# Fitting a helical minibinder to bacterial dihydrofolate reductase

This site on bacterial dihydrofolate reductase poses a problem of mixed chemistry. Prolines, methionines and aromatic rings offer nonpolar surface to cover, but they lie among charged side chains and exposed backbone groups that are costly to pull away from water. A binder has to accommodate both.

Target sequence: MNLIVNADKNWGIGRENQLLVHIPNDMKMFRQTTTGKVVVMGRKTLESFPNGMPLPKRTNIVLTTDQDYDGRGAIVVHSEDELFEELKQYADEDIFIIGGESIYRMMLPYCDTAYVTRLDYAYDADTYFPDLDARKEWEIVKESEEQTYFDLEYVFLKYQRRNDD

Starting minibinder, 87 residues: NRKELLAFLEKLKEAFHKLMKYIRQNPGLSFKEKKAILEALRAYLQAKYDASTDKLERRYYKHMIEDTDWNIEESQEYIEEEEAKNQ

This is the structural model for those sequences.
């Protein structure tokens, strides 16, 4: 499975249930990577989308303990066990974990690839992604040229889990 | 005055981002209404870009245009999804 995340210098990913910054070229990369695929998210991530609607042209899966949650066209699962049962029908390479913090932490052990947009700034974040640079099992295998959005600099990174035995 | 221009562009950027967040997150606007507002904004920003000869000013308008174009495309995807349901 894959993770896809936009993270600042301190691995911050959000504040008050919103992305730290909305970058057009990052959103284009996200759309290109996930269209026609499966995206897995928490309730707060779904609610951060325009009008709280599932993302078009892909399978949306929302994990929440709220038994009465209306996913508005998303597939709603209520436990880790329900989530993995739903995921059985999809190819592993087509599954993307898109947040938030609790979903990233839950699913990280099952992922072998991470698409990381790394911001060259430290925001006042309240949610975080696990520090992949502190983990020996994760390594950068691809790095883009530097990108710019106004005064913000960022790069696209691809991490892969090492197959060390 | 370069200092005054930068201060203006930073305030403009902040106002632009507040407007974009409002448009994206306002459930009282249909995706068709969002798209129409964004297209008008895009035309305004394009005129400002075309009239400018300053590299920094052009860069700020260019990024605002790119952001606006993304949001137009996003709104269009939701419109298409809604129309497919009605067929």
């Amino acid at each position: 499975m894959n993770l896809i995340v936009n993270a600042d210098k301190n691995w911050g990913i959000g504040r008050e249930n919103q992305l730290l910054v909305h970058i057009p070229n990052d959103m284009k990369m996200f759309r290109q990577t996930t269209t026609g695929k499966v995206v897995v998210m928490g309730r707060k991530t779904l609610e951060s989308f325009p009008n709280g609607m599932p993302l078009p042209k892909r399978t949306n899966i929302v994990l929440t303990t709220d038994q009465d949650y209306d996913g508005r066209g998303a597939i709603v699962v209520h436990s880790e066990d329900e989530l993995f049962e739903e995921l059985k029908q999809y190819a592993d390479e087509d599954i993307f974990i898109i947040g938030g913090e609790s979903i990233y932490r839950m699913m990280l052990p099952y992922c072998d690839t991470a698409y990381v947009t790394r911001l060259d700034y430290a925001y006042d974040a309240d949610t975080y992604f696990p520090d992949l640079d502190a983990r020996k099992e994760w390594e950068i295998v691809k790095e883009s040229e530097e990108q710019t959005y106004f005064d913000l600099e960022y790069v696209f990174l691809k991490y892969q889990r090492r197959n060390d035995d | 005055n370069r200092k005054e221009l930068l201060a203006f562009l930073e305030k403009l950027k902040e106002a632009f981002h507040k407007l974009m967040k409002y448009i994206r997150q306002n459930p009282g606007l249909s995706f068709k209404e969002k798209k129409a507002i964004l297209e008008a904004l895009r035309a305004y920003l394009q005129a400002k870009y075309d009239a400018s000869t300053d590299k920094l000013e052009r860069r700020y308008y260019k990024h605002m245009i790119e952001d606006t174009d993304w949001n137009i495309e996003e709104s269009q995807e939701y419109i298409e999804e809604e129309e497919a349901k009605n067929q």

The binder's third helix runs from the target's Tyr149 and Phe150, past the target helix bearing Pro24 and Arg31, to the target loop spanning Pro50 to Arg58. Its first and second helices add contacts alongside. All the structures and outcomes here are computed predictions, and none has been measured.

Each mutant is compared with the parent sequence, meaning the best design so far. Substitutions are always in the binder.

## E66M

Glu66, on helix 3, only grazes the target's Pro24. It seems that E66M, placed in the parent sequence, is inconsequential for predicted binding. Methionine merely brushes the target's Pro24 and Asn25, probably burying too little surface to matter. Glu66 stays.

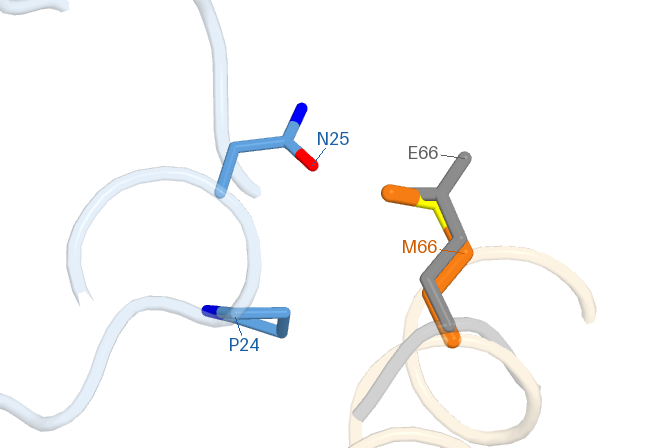
E66M, with the old side chain in gray, the new one in orange, and target residues Pro24 and Asn25 in blue. Throughout, dashed lines are the polar contacts of just the one model drawn; some don't hold up in repeat predictions, and the text doesn't count them.

## D67I

Asp67, on helix 3, rests against the target's Pro24 and hydrogen-bonds to its Tyr149. The D67I variant is predicted to leave this binder less able to bind, and is dropped. Isoleucine contacts the target's His22 and Pro24 but cannot form the hydrogen bond. A bulky, branched hydrocarbon may be a poor fit beside the target's tyrosine hydroxyl.

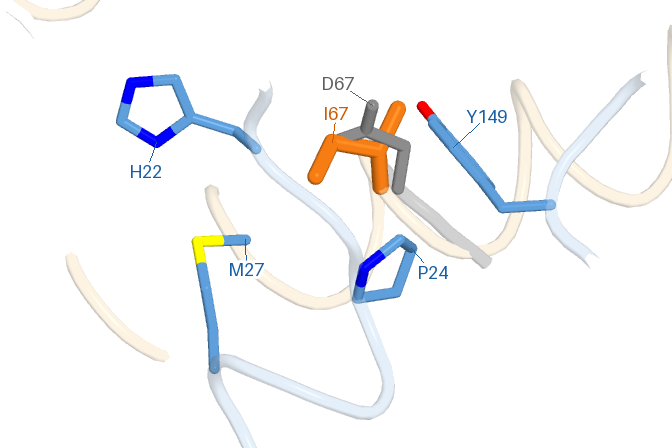
D67I among target residues His22, Pro24, Met27 and Tyr149.

## R24M/Y78F

Arg24, on helix 1, leans on the target's Pro50. Tyr78, on helix 3, covers the target's Pro50, Met53 and Pro56 and hydrogen-bonds to that loop's backbone. Variant R24M/Y78F behaves in the model as a binder equivalent to the parent sequence, which stands.

Both new side chains preserve the packing. Phe78 gives up the hydrogen bonding, while the backbone bond to the target's Asn51 passes from binder Leu29 to Met24. Gains and losses may simply cancel.

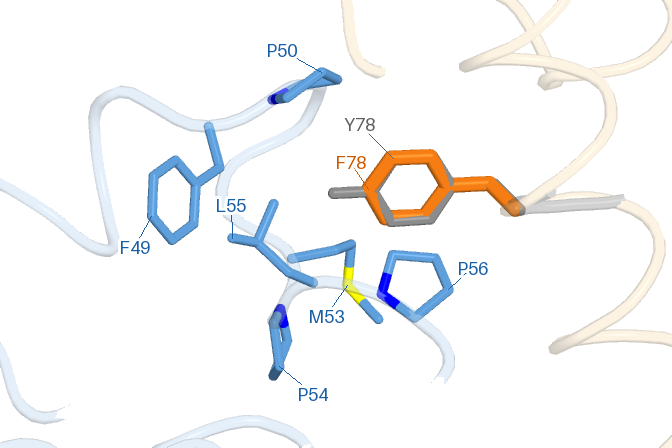
Y78F against the target loop containing Pro50, Met53 and Pro56.

## H63Y

His63, on helix 3, lies against the target's Tyr149 and Phe150 and hydrogen-bonds to the latter's backbone. H63Y appears favorable to predicted binding, and this mutant becomes the parent sequence.

Tyrosine extends the packing to the target's Thr148 and hydrogen-bonds to its backbone, while binder Arg59 takes over the bond to the Phe150 backbone. The larger ring plausibly covers this aromatic patch more fully.

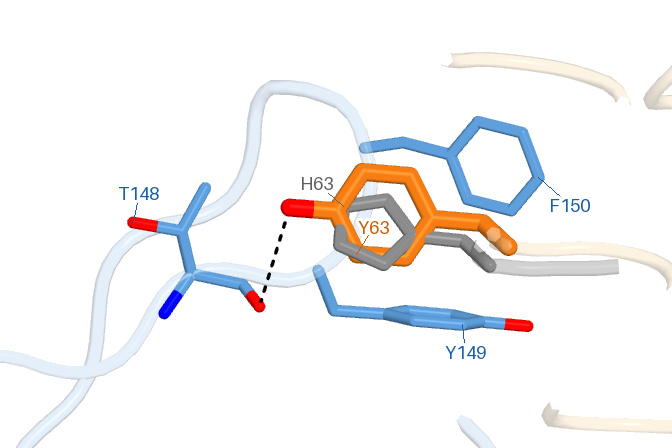
H63Y beside target residues Thr148, Tyr149 and Phe150.

## R24M/E77D

Binder Arg24 touches the target's Pro50, and Glu77, on helix 3, pairs with the target's Arg31 while resting on its Pro56. The R24M/E77D variant is expected to bind less well and is set aside.

Met24 again replaces Leu29 as backbone partner of the target's Asn51. Asp77 pairs with the target's Arg31 and Lys57, but the distant salt bridge from binder Lys13 to target Asp151 disappears. Since R24M was tolerated in another pairing, suspicion falls on the shorter acid, although its own contacts do not explain the decline.

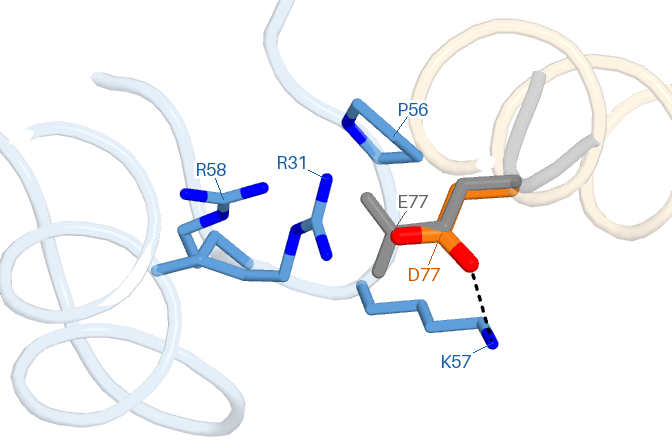
E77D with target residues Arg31, Pro56, Lys57 and Arg58.

## Q25N

Gln25, on helix 1, hydrogen-bonds to the backbone of the target's Ser48. Variant Q25N is modelled as an equivalent binder, so Gln25 remains. The shorter amide bonds to the target's Gln18 instead, apparently an even trade of polar partners.

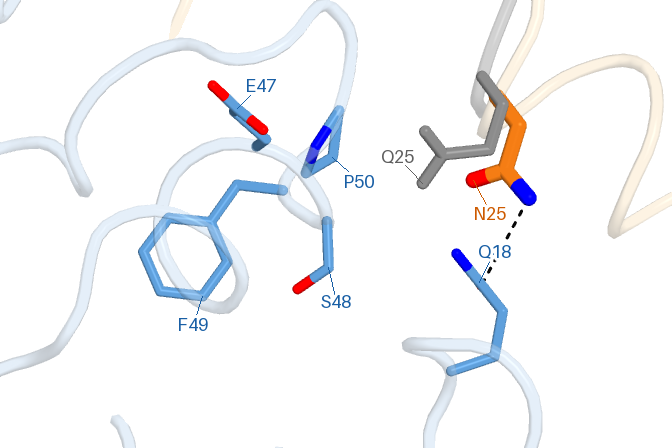
Q25N near target residues Gln18, Ser48 and Pro50.

## K34T/Y78H

Lys34, on helix 2, hydrogen-bonds to the target's Asn51, and binder Tyr78 spreads across the same loop, bonding to the backbone of Met53. Placed in the parent sequence, K34T/Y78H seems strongly unfavorable to predicted binding and is discarded.

Thr34 has no lasting contact with the target, and His78 retains only the target's Pro56. Shorter side chains probably loosen the hold on this loop from both helices at once, though the damage cannot be divided between them.

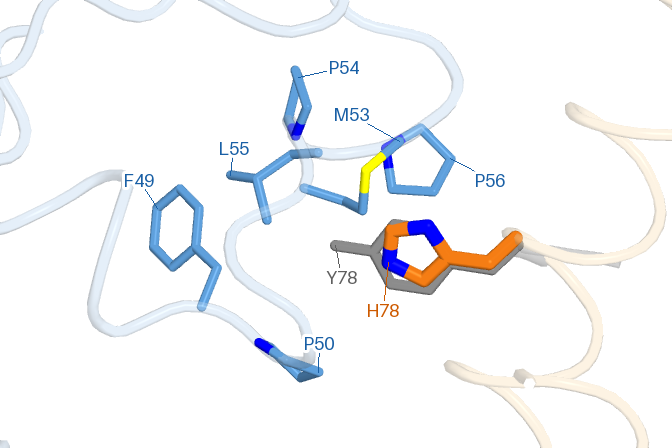
Y78H beside the target loop containing Pro50, Met53 and Pro56.

## K13V/W70Y

Lys13, on helix 1, lies along the target's Phe150 and forms a salt bridge with its Asp151. Trp70, on helix 3, covers the target's His22, Pro24, Met27 and Lys28. The K13V/W70Y variant is predicted to be less able to bind and is not kept.

Val13 still touches Phe150 but has no charge to offer Asp151. Tyr70 leaves the target's His22 and Pro24 and reaches its Arg31. The lost ion pair, the shifted packing or both could be responsible.

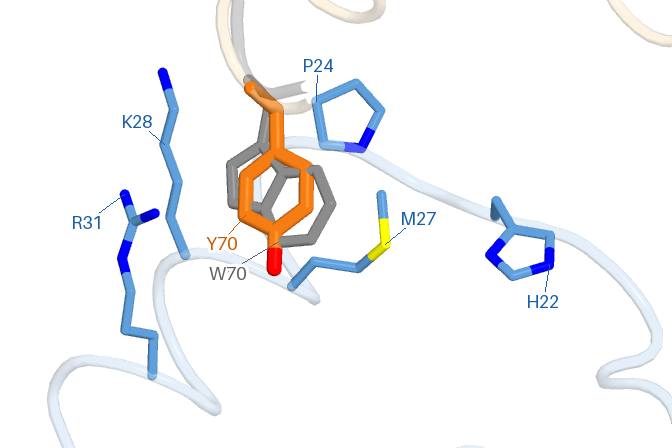
W70Y facing target residues His22, Pro24, Met27, Lys28 and Arg31.

## E81F

Glu81, late in helix 3, sits against the target's Pro56. Variant E81F behaves computationally like the parent sequence and is not adopted. The ring adds contact with the target's Met53, but binder Glu80 loses its salt bridge to the target's Lys57, which may offset the gain.

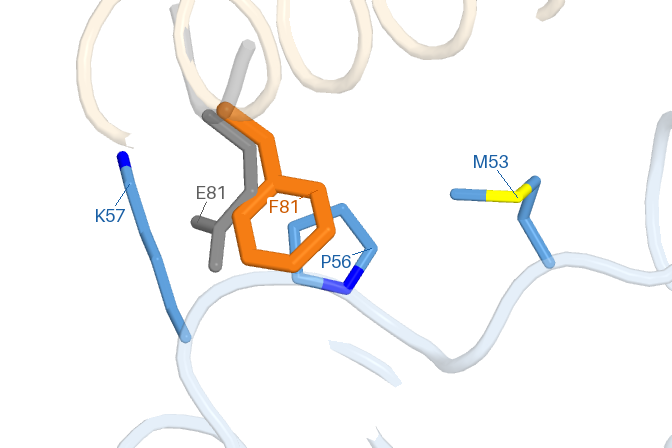
E81F with target residues Met53, Pro56 and Lys57.

## R24L/L29I

Binder Arg24 meets the target's Pro50, while Leu29, in the loop after helix 1, bonds through its backbone to the target's Asn51. The calculations suggest that R24L/L29I is unfavorable to binding, so neither substitution is retained.

Leu24 makes a backbone bond to Asn51 but loses Pro50, and Ile29 only skims Asn51. Binder Glu77 also switches from the target's Arg31 to its Lys57. Poorer coverage of Pro50 is one possible cause, but neither substitution is tested alone.

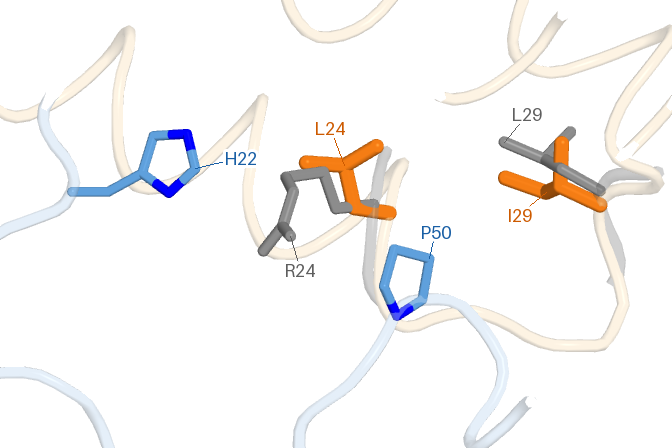
R24L/L29I, shown with target residues His22 and Pro50.

## K21Y/Y60M

Lys21, on helix 1, touches and hydrogen-bonds to the target's Gln18. Tyr60, on helix 3, presses against the target's Phe150. The K21Y/Y60M variant is computed to leave the binder less able to bind, and is rejected.

Both replacements keep those contacts, so the cause is unclear. Methionine may match Phe150 less well than a ring does, and binder Arg59 loses its bond to that residue's backbone, but Tyr21 could also contribute.

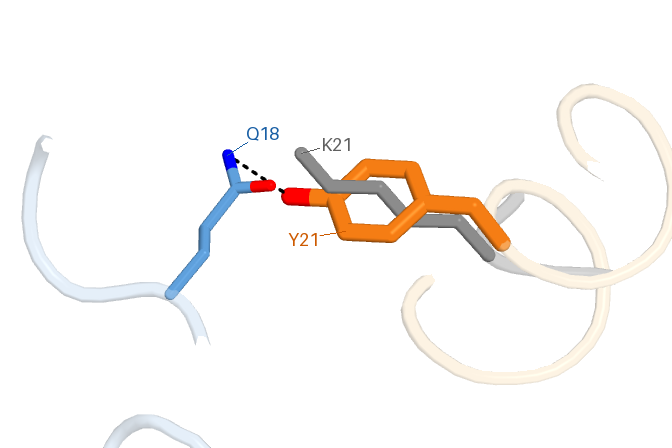
K21Y next to the target's Gln18.

## E81Q

This substitution removes the charge of binder Glu81, which lies on the target's Pro56. E81Q seems inconsequential for predicted binding, and the parent sequence is unchanged. Glutamine keeps the proline contact. Together with E81F, this suggests that position 81 does not need a negative charge.

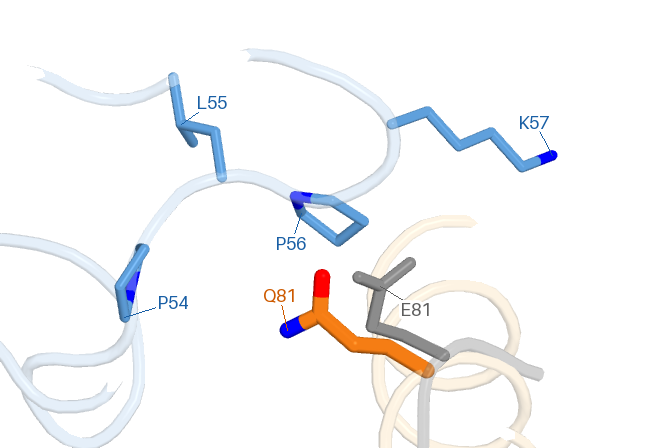
E81Q alongside target residues Pro54 to Lys57.

## Y63F

Binder Tyr63 covers the target's Thr148, Tyr149 and Phe150 and hydrogen-bonds to the Thr148 backbone. Variant Y63F behaves as an equivalent binder in the prediction, so Tyr63 stays.

Phenylalanine preserves the packing without the hydrogen bond. Because it differs from tyrosine only by the hydroxyl, the comparison suggests that the earlier gain over histidine comes mainly from the larger, less polar ring.

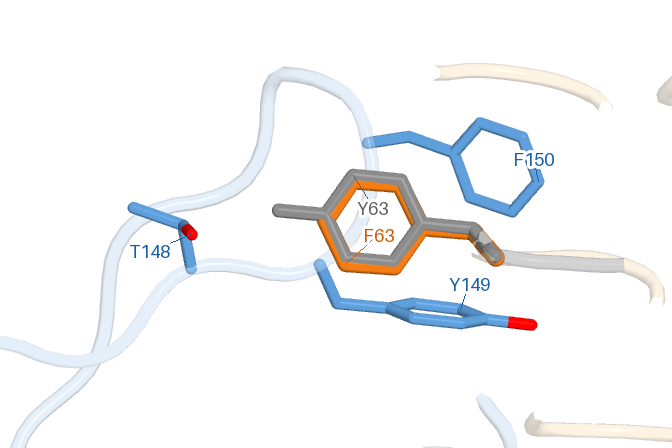
Y63F against target residues Thr148, Tyr149 and Phe150.

## K21E

Here the charge is reversed at binder Lys21, the hydrogen-bond partner of the target's Gln18. In the parent sequence, K21E appears to make little difference to modelled binding, and it is not carried forward. Glutamate makes only glancing contact with the target's Gln18 and His22. The lysine's bond is probably worth little, as is common where water can take a partner's place.

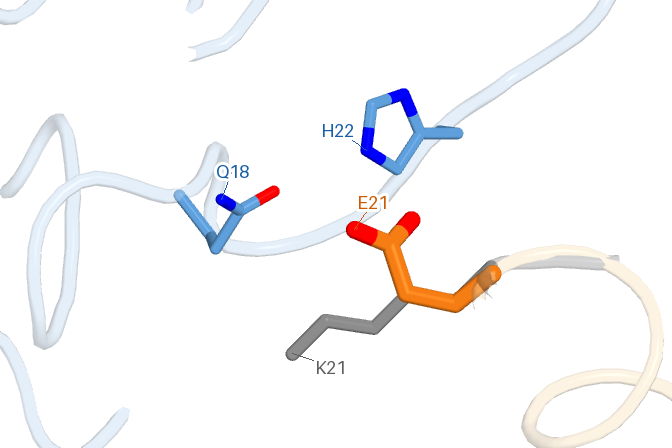
K21E near target residues Gln18 and His22.

## Y63S/W70I

On helix 3, Tyr63 covers the target's Thr148 to Phe150, and Trp70 covers its His22, Pro24, Met27 and Lys28. The Y63S/W70I variant is expected to be less able to bind, and goes no further.

Ser63 bonds to the target's Phe150 backbone but no longer reaches Thr148, while Ile70 loses the target's His22. The result fits a preference for a large ring at position 63, although Ile70 may share the blame.

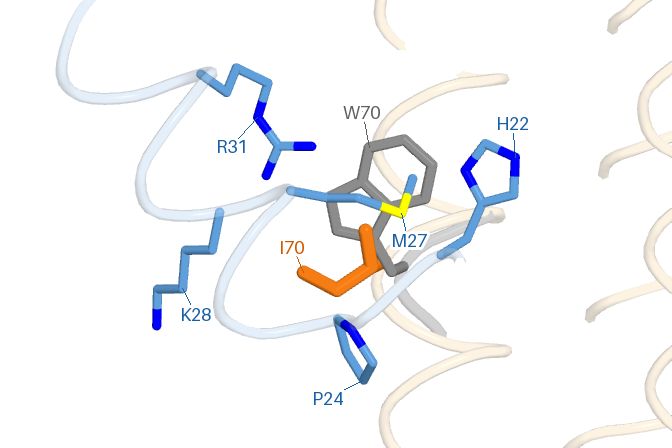
W70I with target residues His22, Pro24, Met27, Lys28 and Arg31.

## D67S/W70E

Binder Asp67 contacts the target's Pro24 and hydrogen-bonds to its Tyr149. One helical turn along, Trp70 lies over the target's His22, Pro24, Met27 and Lys28. Variant D67S/W70E behaves in the model as an improved binder and becomes the parent sequence.

Ser67 keeps the proline contact without the hydrogen bond. Glu70 still lies along the target's Pro24, Met27 and Lys28, and forms a salt bridge to its Arg31 as binder Glu73 gives one up. Binder His17 also settles against the target's Tyr149 and Phe150.

Glutamate may succeed by packing with its methylene groups while presenting a charge to this basic helix, but neither substitution can be credited alone. The result also suggests that isoleucine's bulk or nonpolar character hurt D67I more than the missing hydrogen bond did.

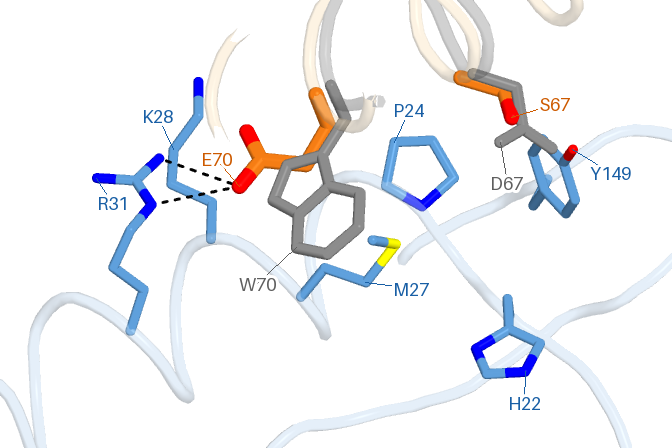
D67S/W70E among target residues including Pro24, Met27, Lys28, Arg31 and Tyr149.

## K21A

In the new parent sequence, binder Lys21 scarcely reaches the target's Gln18. It seems that K21A is inconsequential for computed binding, and lysine remains. Alanine has no persistent target contact, which agrees with K21E in marking this side chain as probably dispensable.

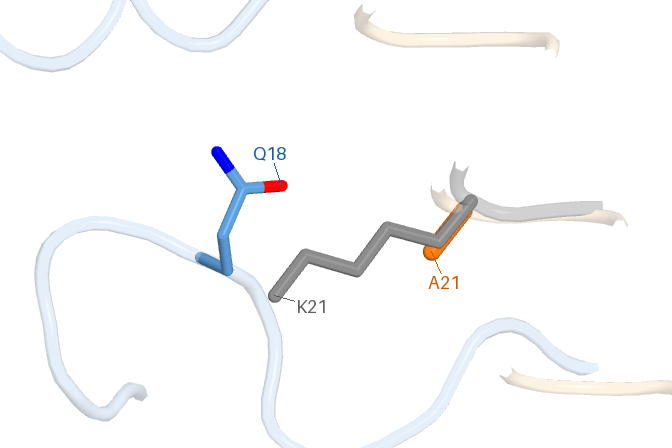
K21A beside the target's Gln18.

## Y78F

Binder Tyr78 rests on the target's Pro50, Met53 and Pro56 and hydrogen-bonds to the Met53 backbone. The Y78F variant is predicted to leave the binder just as able to bind, so tyrosine is retained. Phenylalanine loses the bond but keeps the packing, implying that the ring does most of the work here.

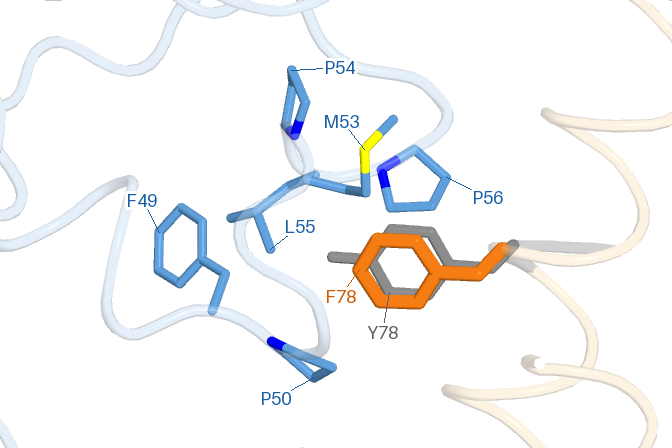
Y78F with target loop residues Phe49 to Pro56.

## The resulting design

The best design overall carries H63Y/D67S/W70E. It is predicted to bind far better than the starting design, and its interface is modelled with confidence.

Final sequence: NRKELLAFLEKLKEAFHKLMKYIRQNPGLSFKEKKAILEALRAYLQAKYDASTDKLERRYYKYMIESTDENIEESQEYIEEEEAKNQ

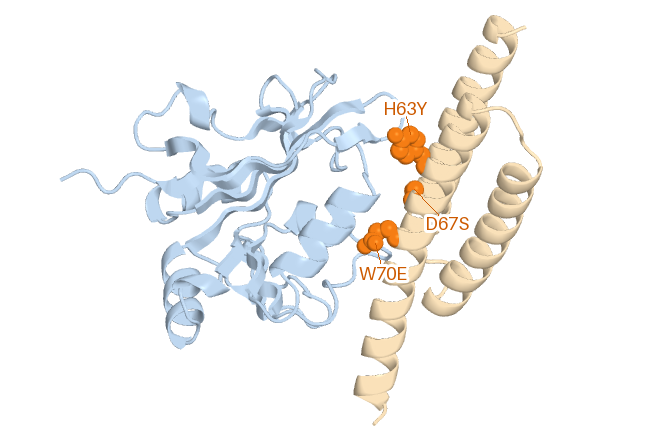
The whole final complex, with the target in pale blue, the binder in pale orange and the H63Y/D67S/W70E side chains as orange spheres.

## What this target wants from a binder

The predictions favor a helix with an aromatic anchor toward each end of the site. Binder position 63 does best with tyrosine or phenylalanine over the target's Thr148, Tyr149 and Phe150, where binder Lys13, His17, Tyr60 and Met64 also gather. Position 78 accepts the same rings against the target's Pro50, Met53 and Pro56. At both anchors the hydroxyl appears optional.

Between them, the models favor a small polar serine at binder position 67 together with glutamate at 70. The binder's Glu70, Glu77 and Glu80 form an acidic face that complements the target's Arg31, Lys57 and Arg58. Binder positions 21, 25, 66 and 81 look more permissive, since the single substitutions tried there change little.

The predictions argue against isoleucine at 67. On the less direct evidence of paired substitutions, they also discourage shrinking either anchor, shortening Glu77, replacing Tyr60, combining Leu24 with Ile29, or removing the binder lysines at 13 and 34. The largest predicted loss comes when Lys34 and Tyr78 change together, so their hold on the target's proline-rich loop is the first thing to preserve.